# Designing a minibinder for a Fulvivirgaceae diphosphokinase

The target is 2-amino-4-hydroxy-6-hydroxymethyldihydropteridine diphosphokinase from unclassified Fulvivirgaceae, possibly just one domain of it.

Target sequence: MNLYFWGYEKMDGIYLLLGTNQGDKPANIKHCLMLIERYLGPITKKSSLYRTDAWGGITKDYFLNMVVCVNTEVTPHLILDQIKKIEGDIGRVRFEKWGDRIIDVDLLYYYDEVIITEDLQVPHPEIQNRLFTLVPLVEIASEQIHPLLQKTNRMLLETCPDELQVELA

Starting binder: MKNLKKIAEIPLASGTIVKIYDDLDEPPGKERRNVVQTPDGIVEIKYVRKKKGFTVIAKIRPVR

Modelled complex:
Amino acid sequence: MNLYFWGYEKMDGIYLLLGTNQGDKPANIKHCLMLIERYLGPITKKSSLYRTDAWGGITKDYFLNMVVCVNTEVTPHLILDQIKKIEGDIGRVRFEKWGDRIIDVDLLYYYDEVIITEDLQVPHPEIQNRLFTLVPLVEIASEQIHPLLQKTNRMLLETCPDELQVELA
Amino acid sequence: MKNLKKIAEIPLASGTIVKIYDDLDEPPGKERRNVVQTPDGIVEIKYVRKKKGFTVIAKIRPVR
């Protein structure tokens, strides 16, 4: 256990967004949940599945999203490495060209830390702008405070400019 | 003579932007720490230049 995190053991702080728009979408989410627990650690909370229609609900082109809270000792940059591994394992296919990903996993929060590297930003820069992120996030973490915006996720949801509707799947 | 490069910006809720500069005359791997007083509170910053890029970690402590 990294001693820098002993104060975090009493509260949830690490949140991931899962998304899929291809294939057997519920099965992709289920597979992703299993790999998250395998590579990162226990899932302590998970939201419902949410549906977002890409083209106004006209077609079969829709997303499923879920937010989870994970209990892990893995550091943020190592979390990113494991996310890439999970995305690869689920999307692994016979390769004819660079195809669409079957699953996307994003790191939303790492406790109250602000982390910037060349390939990682925490909190995720789009949290406040996306209903498909905020709706499931508020279900399980309404009072989590965004350390830069100094607002709860509930407050961010109330002012979100996104017009793309999100509904229980 | 300072050889500074801006590597990151942290926009705060007040509209204040905290700018982080790397001193290119310093060797990589040395962790540097700064504390900045802002309208949003005290911003504690850790920064290290690495072989593969950089890492900035910050915490904002609101003023009571």

All structures and binding effects described here are computed predictions, not measurements.

## The binder's F54 and first strand

Problem: Binder F54, on strand 5, rests against target I116, T117 and E118, while binder R33 has no lasting target contact. What do R33L and F54N do together?

Solution: The variant scores far below the starting design and has no reliable docked position. Small, polar asparagine probably cannot replace the ring's nonpolar surface, though R33L may contribute.

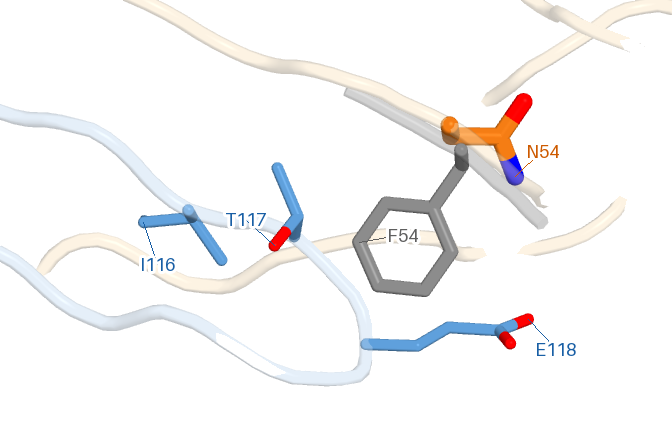
F54N beside target I116, T117 and E118, with the old side chain gray, the new one orange and target residues blue. Only one of the repeated predictions is pictured each time, with dashes for its possible hydrogen bonds; some don't hold up in repeat predictions, and the text doesn't count them.

Problem: Binder P11, on strand 1, grazes target L148. How does P11K fare alongside F54N?

Solution: The predicted effect is strongly negative, and placement is again uncertain. The shared F54N is the natural suspect, although neither variant isolates it.

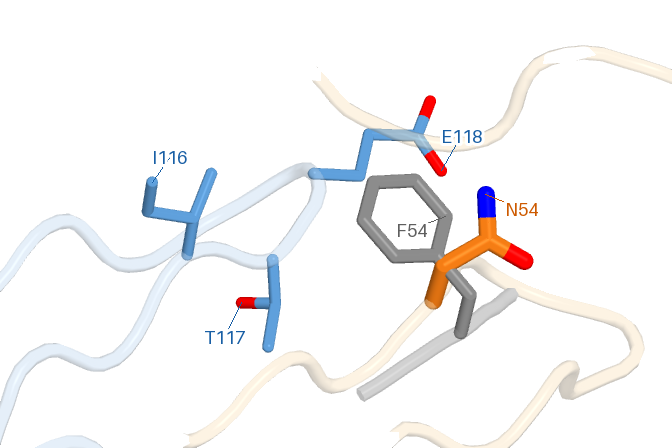
F54N with target I116, T117 and E118.

Problem: F54W enlarges the binder's ring on target I116 to E118, and P62F replaces a strand 5 proline that brushes target Q150. What follows?

Solution: This variant scores far below the start. Yet binder W54 keeps the same partners and F62 lies against target Q150, so the contacts do not explain the drop.

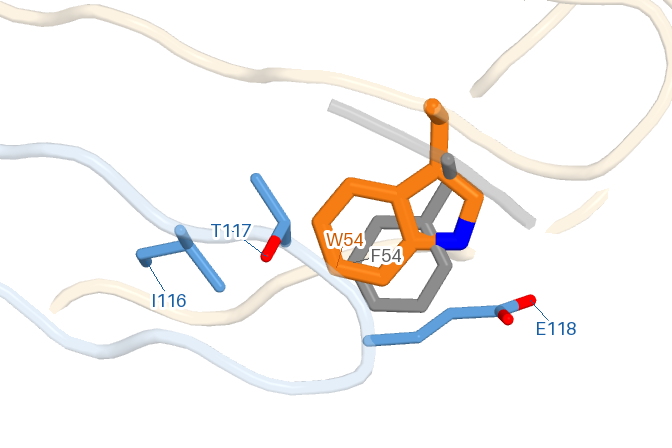
F54W with target I116, T117 and E118.

Problem: On binder strand 1, E9 skims target I116 and L12 skims target L148. What is the effect of E9K with L12V?

Solution: The predicted effect is large and negative, with no dependable binding arrangement. The charge reversal or the shorter side chain may disturb this strand, which supplies other contacts to the same target residues.

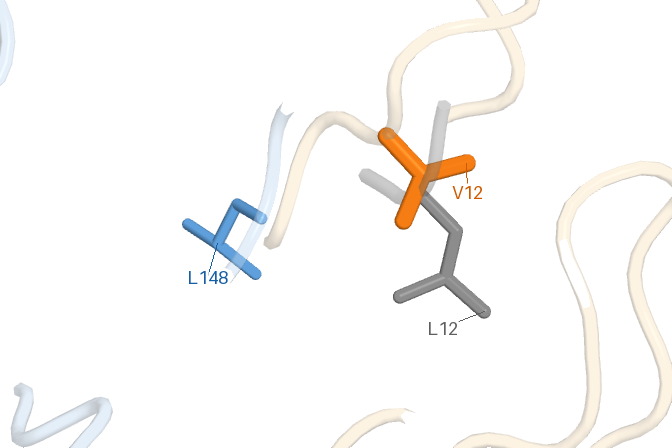
L12V with target L148.

Problem: K5E reverses a binder charge that has no regular target partner, and F54K replaces the ring on target I116 to E118. How does the pair compare?

Solution: It scores far below the start and cannot be placed reliably. Lysine could in principle pair with target E118, but its flexible chain probably replaces a flat ring poorly.

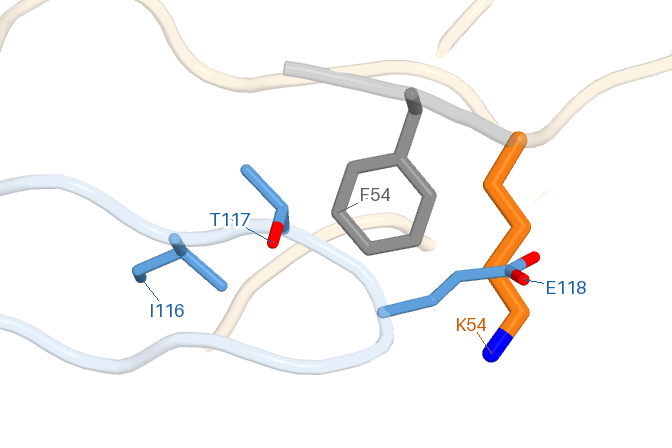
F54K, laid onto the earlier design's pose, with target I116, T117 and E118.

## Along the fifth strand

Problem: Binder K59 forms a salt bridge with target D112, while loop residue D40 has no stable target contact. What happens with D40W and K59L?

Solution: The predicted effect is strongly negative, leaving the docking unresolved. Leucine cannot form the salt bridge, a plausible cost, but the tryptophan may also matter.

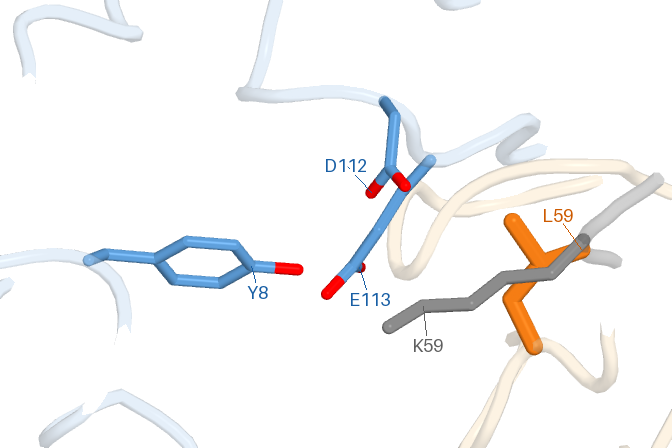
K59L, laid onto the earlier design's pose, with target Y8, D112 and E113.

Problem: Binder E9 grazes target I116, and binder I60 lightly meets target V114, P147, L148 and Q150. How do E9D and I60T fare?

Solution: Together they score far below the start, without a trustworthy complex. Threonine may be too small and polar for those mostly nonpolar neighbors, though shortening binder E9 could also hurt.

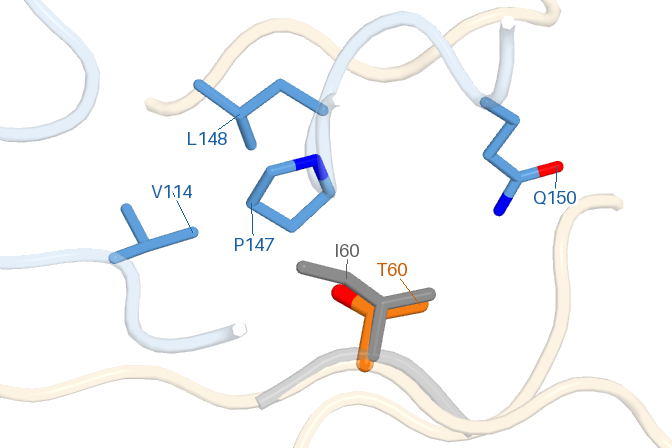
I60T, laid onto the earlier design's pose, with target V114, P147, L148 and Q150.

Problem: Binder A58 shares a backbone hydrogen bond with target V114. What does A58L do when F54N also replaces the ring on target I116 to E118?

Solution: The predicted effect is heavily negative, and no clear pose emerges. Leucine might crowd the paired strands, but F54N accompanies similar drops without it.

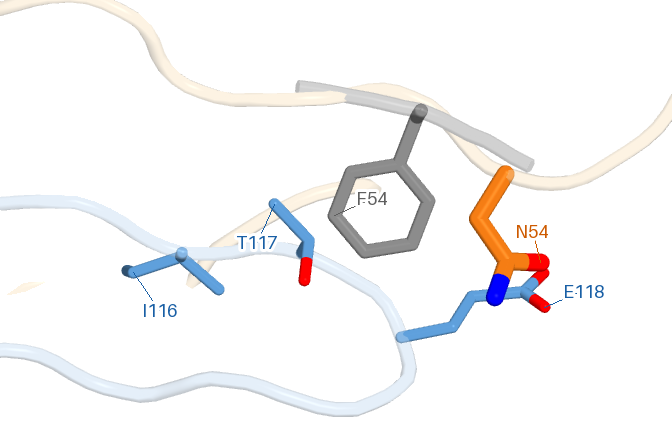
F54N, laid onto the earlier design's pose, with target I116, T117, E118.

Problem: K59H changes the binder's salt bridge partner for target D112, and P62S replaces the proline brushing target Q150. What results?

Solution: The variant scores below the start, by a more moderate margin. Binder H59 hydrogen-bonds to target D112, while S62 has no lasting contact. Mostly neutral histidine probably preserves only part of lysine's attraction, though P62S may share the cost.

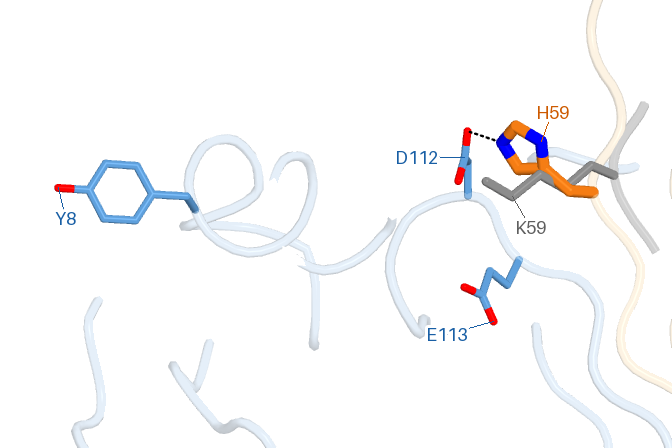
K59H with target Y8, D112 and E113.

Problem: Binder V56 hydrogen-bonds backbone to backbone with target I116, and binder I57 skims target E113 and V114. What do V56I and I57T do?

Solution: Their predicted effect is strongly negative, and the binder's position becomes uncertain. Both new residues suit strands, so added bulk at 56 or lost nonpolar surface at 57 seems the likelier cause.

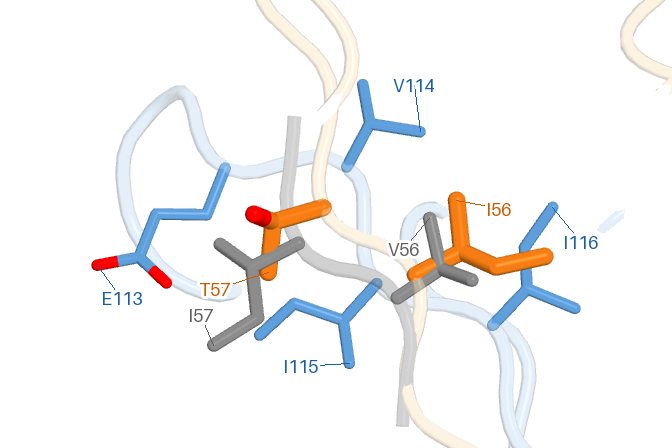
V56I and I57T with target E113, V114, I115 and I116.

Problem: F54Q replaces the binder's ring on target I116 to E118, and A58R lengthens the residue whose backbone pairs with target V114. How does this variant compare?

Solution: It scores far below the start, with no credible docking. Glutamine lacks the ring's nonpolar face, and arginine may fit poorly beside the paired strands.

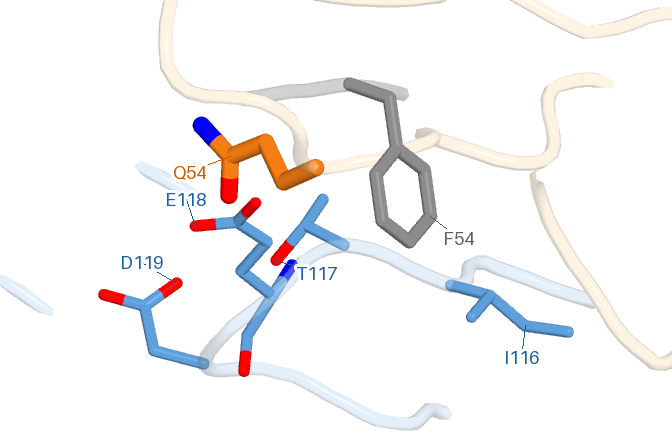
F54Q, laid onto the earlier design's pose, with target I116, T117, E118 and D119.

## The loops and neighboring strands

Problem: In the binder's loops, D40 has no regular target partner and K52 grazes target E118. What follows from D40L and K52H?

Solution: The predicted effect is large and negative. Neither new residue holds a target contact, although binder I57 now meets target P76 and binder K59 lies against target D112. Losing positive charge near target E118 may matter, but the contacts give no clear explanation.

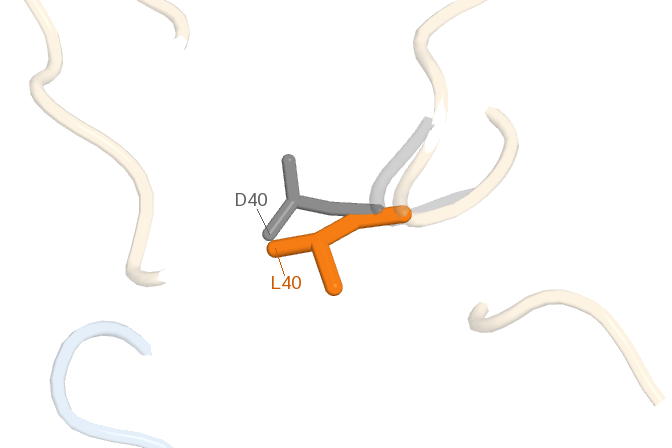
D40L, with the old binder laid onto the new pose and no target residue close enough to draw.

Problem: Binder L12 skims target L148, and binder F54 covers target I116 to E118. What if L12F adds one ring while F54T removes the other?

Solution: The pair scores far below the start and lacks a reliable pose. Threonine probably covers too little of that target patch, and L12F may add its own cost.

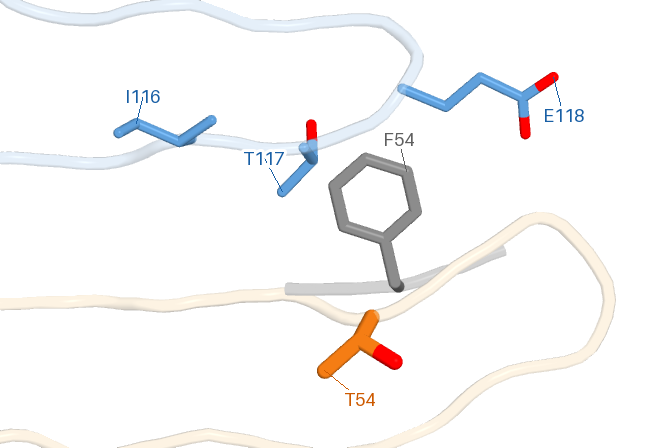
F54T with target I116, T117 and E118.

Problem: Binder G53, in the loop before strand 5, grazes target E118, and V56 pairs with target I116's backbone. How do G53E and V56I fare?

Solution: The predicted effect is strongly negative, with placement unresolved. Glutamate could restrict the loop or repel target E118, while V56I now appears in another large drop.

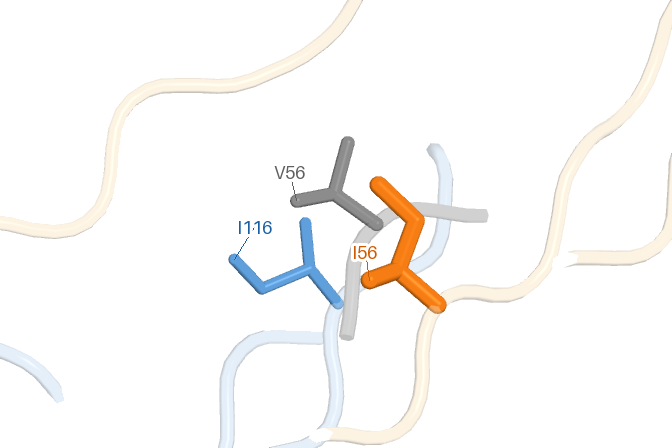
V56I with target I116.

## Around the fourth strand

Problem: Neither binder E31, in a loop, nor I45, on strand 4, contacts the target consistently. What do E31I and I45L do?

Solution: The variant scores above the start and becomes the best design so far, carrying both substitutions forward. Neither new residue has a lasting target contact, and binder A8 loses its contact with target I116. The contacts do not explain the gain, which may reflect a change within the binder.

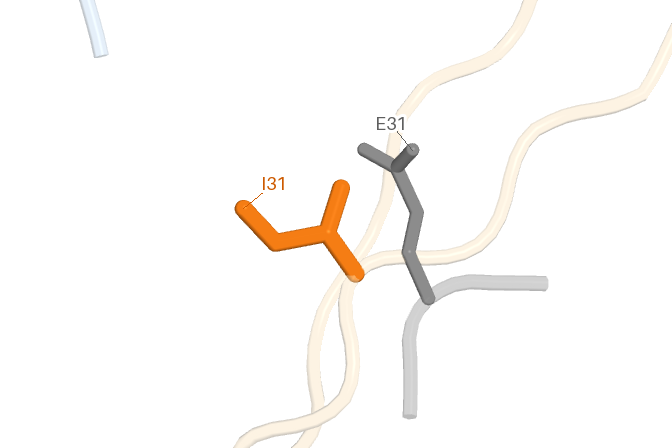
E31I, with no target residue close enough to draw.

Problem: Binder K46, on strand 4, brushes target L3, while K5 has no regular target partner. What is the effect of K5E with K46R?

Solution: The predicted effect is positive, and both substitutions join the best design so far. Binder R46 hydrogen-bonds to the backbone of target N2 and Y4 and lies against L3 and F5. Binder R33 gains contact with target M1, while E5 has no steady partner. Arginine's broad guanidinium group, with several hydrogen bond donors, plausibly secures the target's N-terminus, though K5E may contribute.

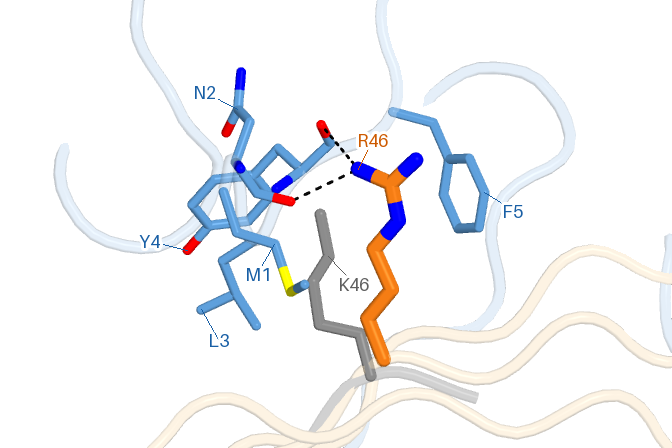
K46R with target M1, N2, L3, Y4 and F5.

Problem: Binder R46 holds target N2 to F5, and F54 covers target I116 to E118, now with a backbone hydrogen bond to E118. What do R46F and F54Y do?

Solution: They score far below the best design so far. Binder F46 retains only target L3, and Y54 keeps the hydrogen bond but stops resting against E118. Binder A58 gains side-chain contact with target V114, but I31 and R33 lose target M1, and T55 loses target L3. Phenylalanine's inability to replace arginine's hydrogen bonds probably loosens the N-terminal contacts, though tyrosine may also cost something.

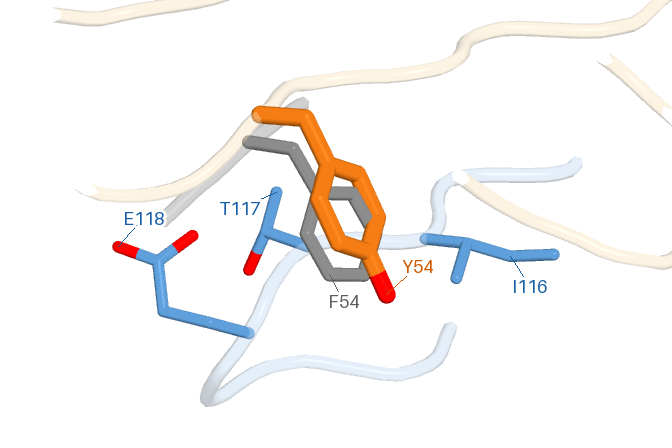
F54Y with target I116, T117 and E118.

Problem: Binder Y47 grazes target L3, next to R46 and its hydrogen bonds to target N2 and Y4. How do R46S and Y47M fare?

Solution: Against the best design so far, the predicted effect is strongly negative. Neither new residue keeps a target contact, binder I31 loses target M1 and L3, and binder T55 loses L3. Binder A8, I10 and A13 gain target I116, L148 and Q150 respectively. Serine is probably too short to hold the N-terminus, though Y47M may contribute.

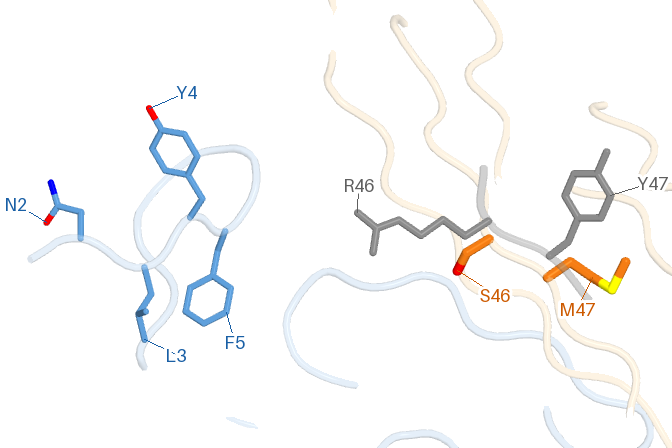
R46S and Y47M with target N2, L3, Y4 and F5.

## The interface as a whole

The best design carries K5E, E31I, I45L and K46R, scores far above the start, and has a confidently predicted interface.

Final binder: MKNLEKIAEIPLASGTIVKIYDDLDEPPGKIRRNVVQTPDGIVELRYVRKKKGFTVIAKIRPVR

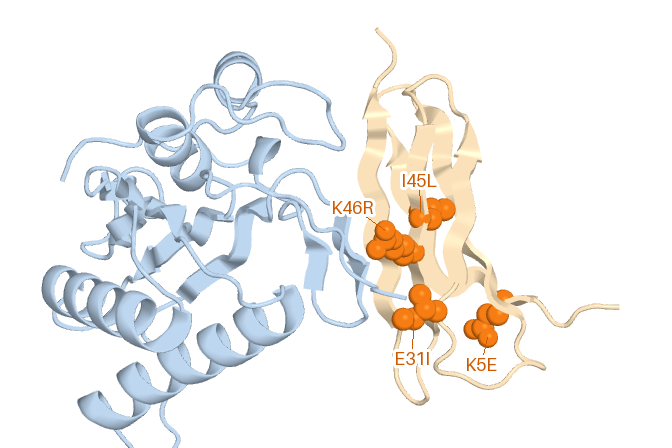
The final complex, with the target pale blue, the binder pale orange and side chains that differ from the start as orange spheres.

Because substitutions come in pairs, preferences at single positions remain inferences. The predictions favor keeping binder strand 5 paired with the target, through backbone hydrogen bonds from V56 to target I116 and from A58 to target V114. They favor phenylalanine at binder 54 over target I116 to E118, and positive charge from binder K59 and K50 toward target D112 and E118. Binder I10 covers target V114 and I116, while A13 bonds to target L148's backbone.

At the target's N-terminus, the predictions favor arginine at binder 46 for backbone hydrogen bonding, supported by nonpolar I57 against target L3, Y4, F5 and I115, and I31 against target M1 and L3.

The variants to avoid, on these predictions, replace binder F54 even with another aromatic, enlarge V56 or A58, make I57 or I60 polar, remove K59's charge, or give up R46's hydrogen bonds.